Designing a minibinder for a MarR-type protein from Actinomycetes

The binder covered a mostly helical surface on an HTH marR-type domain-containing protein from Actinomycetes. Small nonpolar side chains lay there among arginines and asparagines, alongside a patch containing aromatic residues.

Target sequence: MTTTPTVNPQIIGQAENAHKPLMARVLAPTGLTFHQWVTLNLTAANGGTVERELLVGRLTGALKIDDSAALQAITGLIDSALLEAQPATVELTDAGQARYREIRASIDEVMARVYRDIPAEDLAAAGRVLTLITARLNAEAAA

Starting binder, 63 residues: MDFMEALTEFAKEYNRAAGAGASEEELRRMVRRFRRENPELFRDIDMTEDQLMNVTEYINIIY

Predicted starting complex, target first:
């Protein structure tokens, strides 16, 4: 009889940490920092144009960084012409869109290999459980 | 469709609306509709509106 560990903070942390070297490998040839990738991804997820204050708030919340670090990531993408600054918004440029799609494809390829041959019902159950745990942790942190 | 697939598709609509300037009330109405239209997905998951908005905002952001 084998014992299968249940979902717990240690296994969640180990799985997340195991993703990080793969993400670093994907980003290394791009010249983008991890924070810049998340910024590009967020802008695309919000339709390619996003209010600056919303983008900063999503970055600080997602990455647990301060406003200054979030602004550095945004400024870096503007300096690289991947985003364009407007008075109240930032916009994904054509180059930014192309870079986003390239990185997105590379991430999806790696993760498809990692997550292959796992029963769909097991992945669905894990996703449901982890979403619930995340919501409870965020509520606990806000209390 | 399982919970994560449904949530991922909903999050595209939700975050596109947020980026286009949708108000908090408009986003809450989207969340209420998603829950109402998919009662089977929430049978075993007990989340408030605020909790569901929070997880929707952050899904698929990092990877």
């Amino acid at each position: 009889m084998t014992t299968t560990p249940t979902v717990n903070p240690q296994i969640i942390g180990q799985a997340e940490n195991a993703h990080k070297p793969l993400m670093a490998r994907v980003l290394a040839p791009t010249g983008l920092t991890f924070h810049q990738w998340v910024t590009l991804n967020l802008t695309a997820a919000n339709g390619g144009t996003v209010e600056r204050e919303l983008l900063v708030g999503r970055l600080t919340g997602a990455l647990k960084i301060d406003d200054s670090a979030a602004l550095q990531a945004i400024t870096g993408l503007i300096d690289s012409a991947l985003l364009e600054a407007q008075p109240a918004t930032v916009e994904l440029t054509d180059a930014g869109q192309a870079r986003y799609r390239e990185i997105r494809a590379s991430i999806d390829e790696v993760m498809a290999r990692v997550y292959r041959d796992i029963p769909a019902e097991d992945l669905a159950a894990a996703g449901r459980v982890l979403t619930l745990i995340t919501a409870r942790l965020n509520a606990e942190a806000a209390a | 469709m399982d919970f994560m697939e449904a949530l991922t598709e909903f999050a595209k609509e939700y975050n596109r609306a947020a980026g286009a300037g949708a108000s908090e009330e408009e986003l809450r109405r989207m969340v209420r509709r998603f829950r109402r239209e998919n009662p089977e997905l929430f049978r075993d998951i007990d989340m408030t509106e605020d909790q569901l908005m929070n997880v929707t905002e952050y899904i698929n952001i990092i990877y």

All structures and binding effects here were model predictions, and experiments might show otherwise. Each mutant was built on the working design, the best sequence up to that point, and compared with it. Mutations always refer to the binder, and target residues are labelled as such.

Mutant 1. Binding to the target under M47Y and N60Y was predicted to be impaired, and the starting sequence remained the working design. Loop residue M47 had rested against target T131 and L132, while N60, in the C-terminal tail, had hydrogen bonded through its backbone to target N41. The mutant could not be placed reliably. A bulky ring may have fitted poorly at either site.

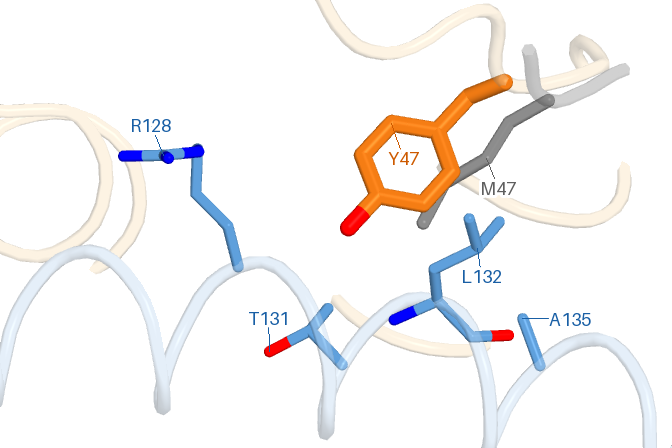
M47Y near target T131 and L132, with the old side chain in gray, the new one in orange and target residues in blue. In every panel, a dashed line is a polar contact in that particular model; the discussion ignores those that don't recur across predictions.

Mutant 2. In the D2T variant, the binder's predicted hold on the target was essentially unchanged, and the mutation was not kept. Aspartate and threonine both touched target A124 from the N-terminal loop. An alanine offers no charged partner, which probably explains why the acid was dispensable.

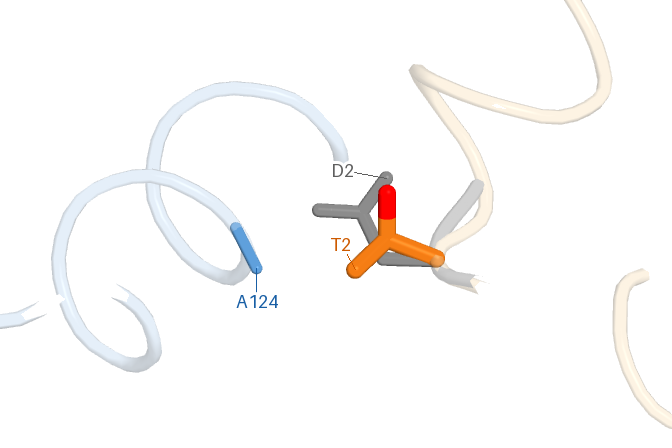
D2T beside target A124.

Mutant 3. The predicted change in binding for L7F with N15S was a decrease, so both were dropped. In helix 1, L7 had only grazed target T131, whereas N15 had hydrogen bonded to target R58. No dependable complex emerged. Serine may have been too short to reach the arginine, or phenylalanine may have crowded its neighbours.

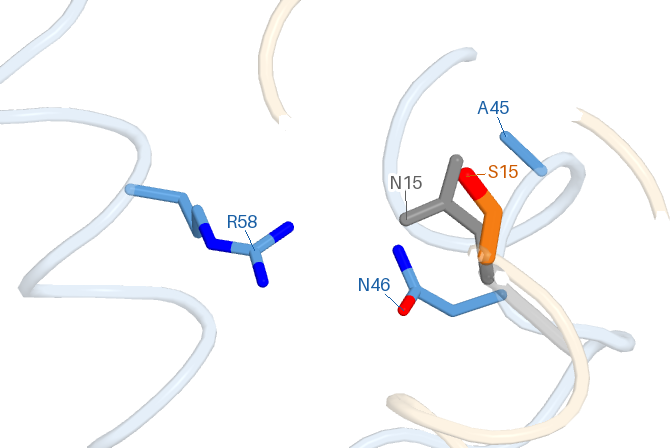
N15S with target A45, N46 and R58.

Mutant 4. Binding under Y58F was predicted to be preserved, and the working design stayed as it was. In helix 3, the tyrosine had lain against target G61 and A62. Phenylalanine kept those contacts and also touched target R58, suggesting that the tyrosine hydroxyl had contributed little.

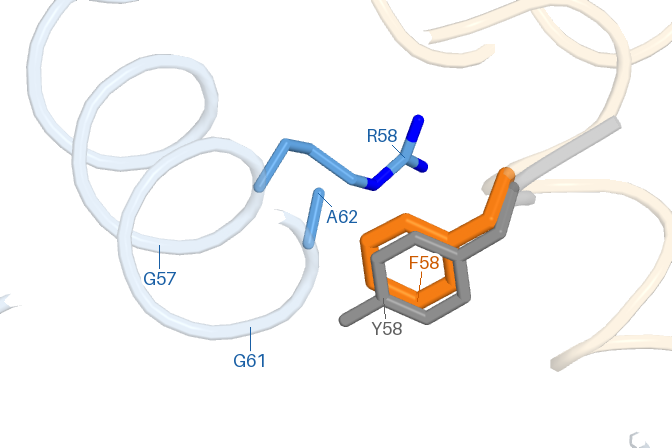
Y58F with target R58, G61 and A62.

Mutant 5. In the variant carrying M47A and Y63F, the modelled hold was far weaker, and the pair was rejected. The binder's last residue, Y63, had nestled against target E16, H19 and M23, hydrogen bonding to E16 and, through its backbone, to target R104. Phenylalanine lacks the hydroxyl suited to that glutamate, and alanine lacks the reach of M47 toward target T131 and L132. Either loss could have mattered, but the mutant's position was too uncertain to tell.

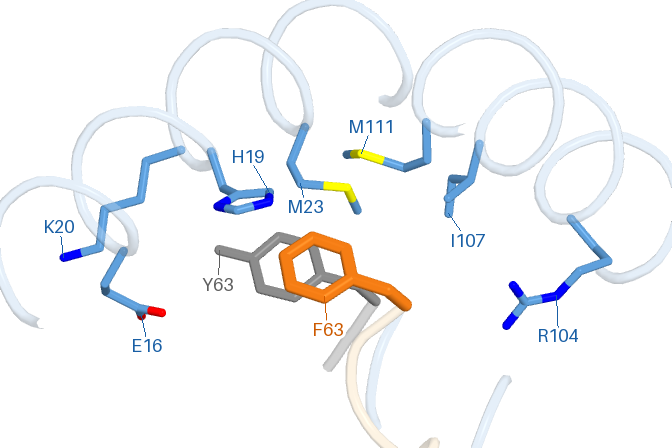
Y63F among target E16, H19, M23 and R104.

Mutant 6. For Y58Q, predicted binding increased, and this mutant became the working design. The helix 3 ring against target G61 and A62 gave way to a glutamine that hydrogen bonded to target N138. Since the two aromatic residues had performed alike, the gain plausibly came from a flexible amide reaching a polar partner that neither ring had engaged.

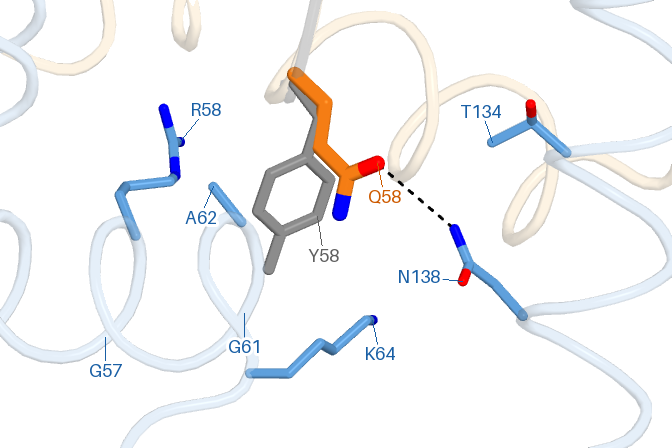
Y58Q with target G61, A62 and N138.

Mutant 7. Binding under M4V and I45L was predicted to be improved, and both joined Y58Q in the working design. Valine in helix 1 kept the methionine's contact with target G127. In the loop, leucine still met target R128 and now reached target L132, although binder M47 lost a contact with target A135. Better nonpolar packing was a reasonable explanation, but neither mutation was tested alone.

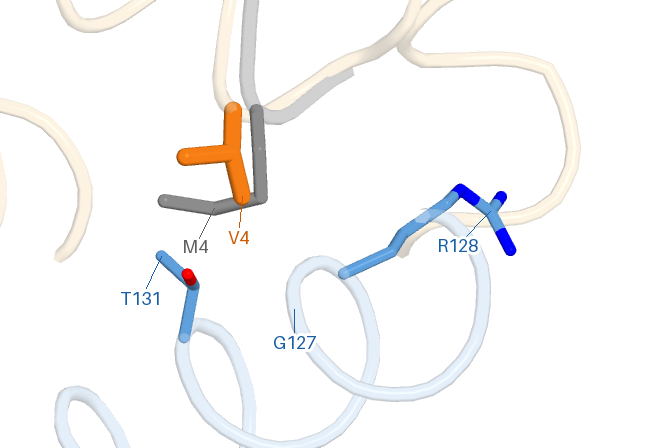
M4V with target G127, R128 and T131.

Mutant 8. With Q51R and E57Q in helix 3, the binder's expected hold was much weaker, and neither was retained. R51 still touched target A135 but brought a positive charge close to target R136. Q57 stayed against target R58 without the glutamate's salt bridge, and binder Q58 lost a hydrogen bond it had been making to the backbone of target G61. New contacts, including a salt bridge from binder D46 to target R136, evidently did not compensate for what looked like a poorer match of charges.

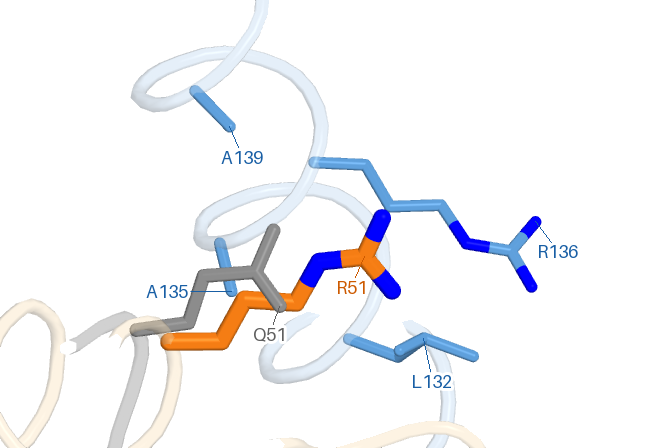
Q51R with target A135, R136 and A139.

Mutant 9. For D2T with Q51M, the computed change in binding was negligible, so the working design stood. T2 again touched target A124. Methionine kept the glutamine's contact with target A135 and added one with target R136, without evident benefit.

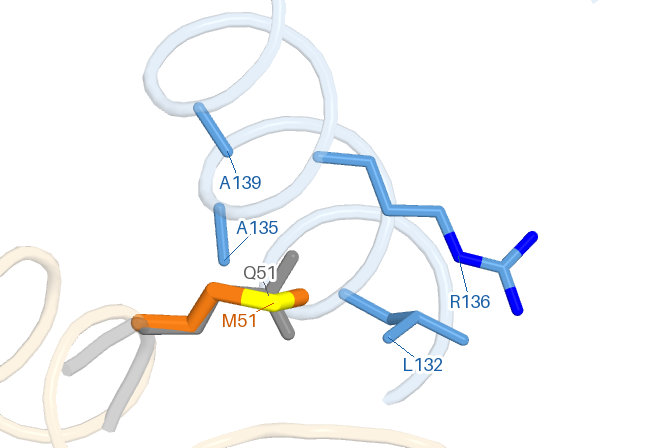
Q51M with target L132, A135 and R136.

Mutant 10. Binding under Q51M alone was predicted to be preserved, and the mutation was set aside. Methionine again lay against target A135 and R136. This argued against two opposing effects having cancelled in the previous mutant, and suggested that position 51 did not need an amide.

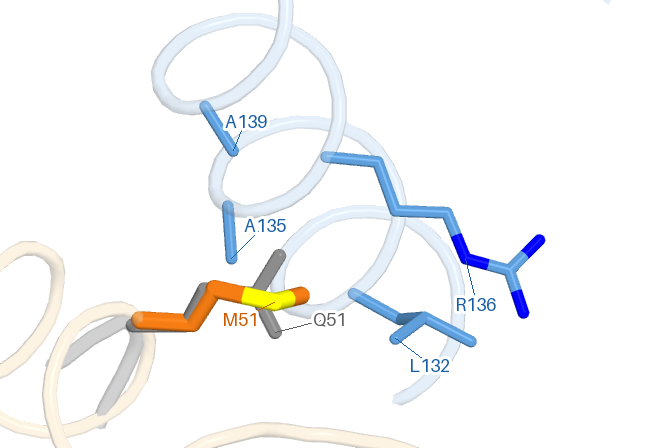
Q51M with target A135, R136 and A139.

Mutant 11. In the Y14N and Q58L variant, the predicted hold was far weaker, and both were discarded. Y14 in helix 1 had only brushed target R58, whereas Q58 had hydrogen bonded to target N138 and the backbone of target G61. No trustworthy placement was found. A leucine side chain cannot make such bonds, though losing the large Y14 might also have unsettled the binder's fold.

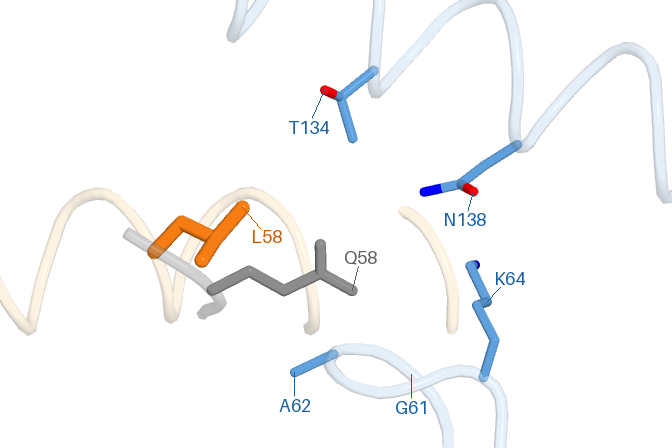
Q58L with target G61, A62 and N138.

Mutant 12. The predicted change in binding for E57K was a large decrease, and glutamate was kept. Lysine still touched target R58, but the salt bridge vanished, leaving a positive side chain beside an arginine. Binder Q58 also lost its bond to the target G61 backbone, while binder V55 gained contact with target T134. This single mutation pointed to the importance of charge at position 57, consistent with mutant 8.

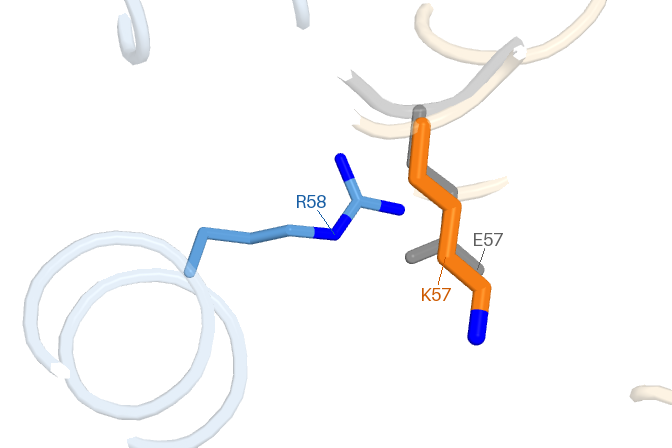
E57K beside target R58.

Mutant 13. Binding under D2T and E24D was expected to be preserved, and neither was carried forward. T2 kept the contact with target A124, and position 24 in helix 2 had no lasting target contact with either acid. Binder V55 again reached target T134, to little apparent effect.

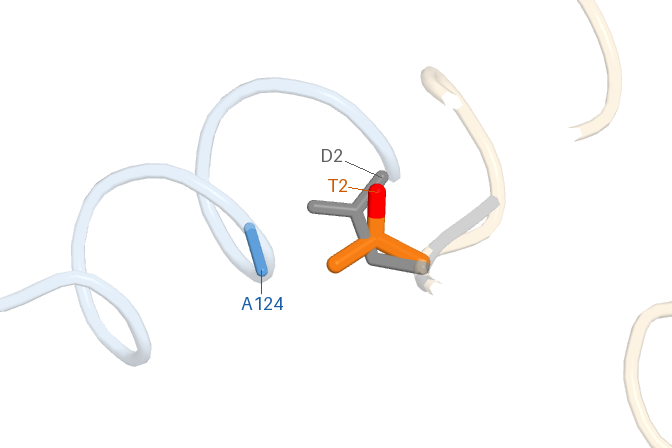
D2T next to target A124.

Mutant 14. In the N54S and I62L variant, the modelled hold was stronger, and both entered the working design. The shorter serine in helix 3 still touched and hydrogen bonded to target N138. In the tail, leucine kept the contact with target F34 and the backbone bond to target W37, but no longer met target A62. Elsewhere, binder M47 gained target A135, binder Q51 gained target A139, and binder V55 gained target T134. The binder may have settled more snugly against that target helix, though neither mutation could be credited alone.

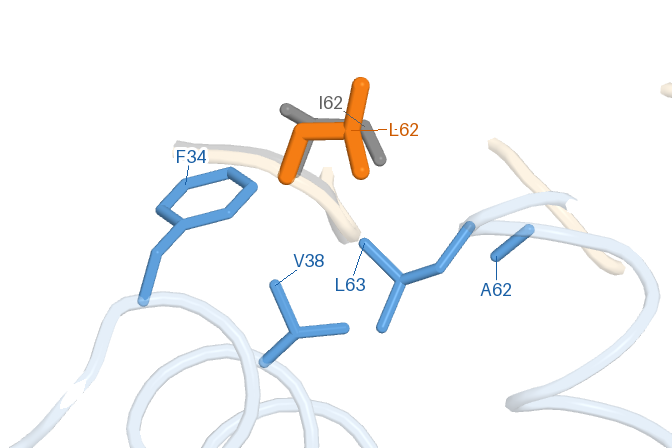
I62L with target F34, V38, A62 and L63.

Mutant 15. For D46R, predicted binding showed no real change, and the working design was left alone. Both side chains merely skimmed target L132 from the loop. Unlike position 57, this peripheral site tolerated a charge reversal, probably because it had no steady charged partner.

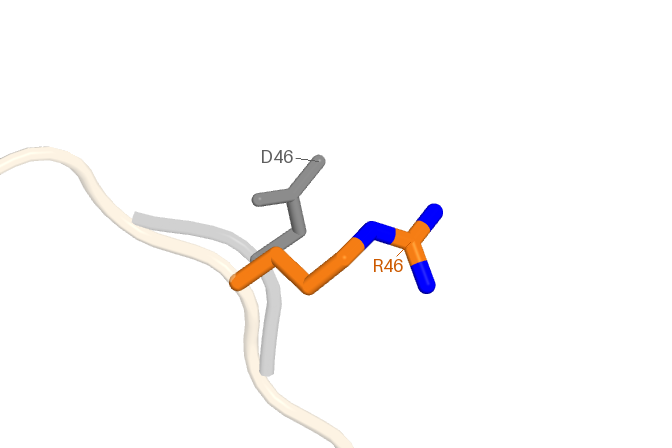
D46R, with no target residue near enough to be drawn.

Mutant 16. Binding under Y14H and L62R was predicted to be impaired, and the pair was dropped. R62 kept the leucine's contacts with target F34 and W37, adding a salt bridge to target E16 and a hydrogen bond to the target A62 backbone. However, H14 lost the tyrosine's faint contact with target R58, and binder N15 lost its hydrogen bond to that arginine. That disturbance, or the cost of placing a charge in nonpolar surroundings, may have outweighed the new bonds.

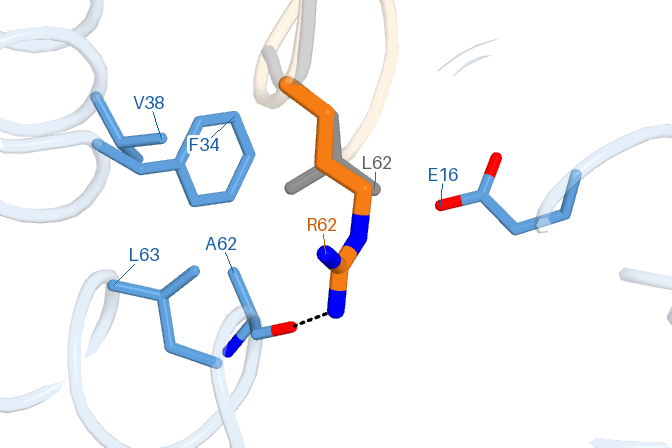
L62R with target E16, F34 and A62.

Mutant 17. With Q51E and N60S, the binder's computed hold was weaker, so neither was adopted. E51 still touched target A135 but lost target A139 and formed no salt bridge with nearby target R136. S60 retained the backbone bond to target N41, while binder M47 lost target T131. Looser packing might have been responsible, but the two mutations could not be separated.

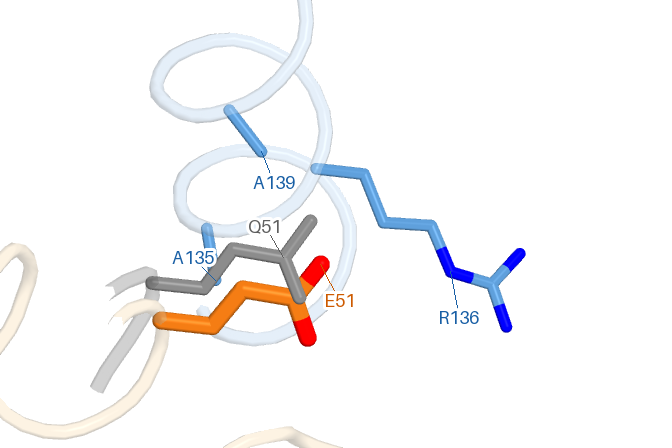
Q51E with target A135, R136 and A139.

Mutant 18. The predicted change in binding for F3R with Q58A was a large decrease, and both were rejected. F3 in helix 1 had lain against target R128 and T131, and Q58 had hydrogen bonded to target N138. The mutant had no convincing position on the target. Arginine could have been repelled by target R128, and alanine could not have supplied the glutamine's bond.

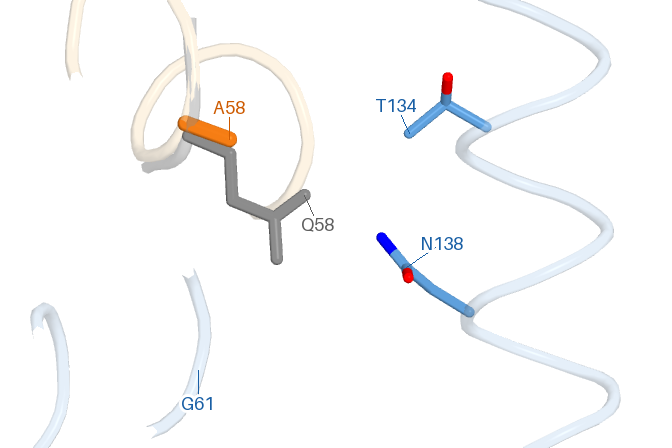
Q58A with target G61, T134 and N138.

The best design overall was mutant 14, carrying M4V, I45L, N54S, Y58Q and I62L. It was predicted to bind far better than the starting sequence, with a confidently modelled interface.

Final sequence: MDFVEALTEFAKEYNRAAGAGASEEELRRMVRRFRRENPELFRDLDMTEDQLMSVTEQINILY

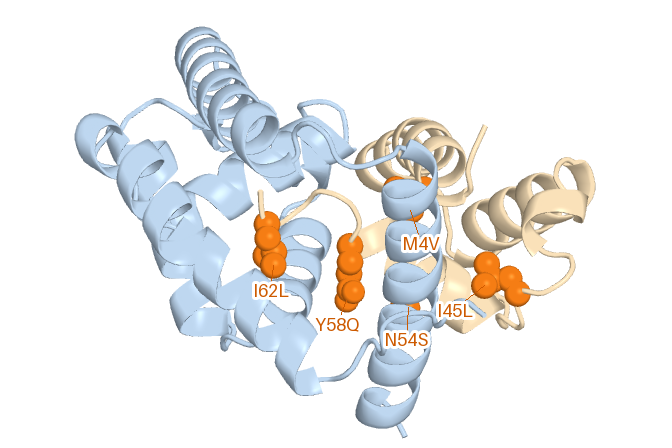
The final complex, with the target in pale blue, the binder in pale orange and side chains that differ from the start as orange spheres.

The predictions favored nonpolar side chains at binder positions 3, 4, 45, 47 and 55, covering the target helix from G127 to A135. They favored neutral hydrogen bonding partners for target N138, with glutamine at binder position 58 and, less certainly, serine at 54. Target R58 was best served by binder E57, supported by N15. In the binder's tail, the favored arrangement placed L62 against target F34 and Y63 beside target E16, H19 and M23, with backbone bonds to target W37, N41 and R104.

Binder positions 2, 24 and 46 tolerated the changes tried, and 51 accepted glutamine or methionine. The clearest thing to avoid was a positive charge at 57. Paired mutations also cautioned against charges at binder positions 3, 51 and 62, leucine or alanine at 58, and replacing Y14, N15, M47, N60 or Y63, although their individual effects remained unresolved.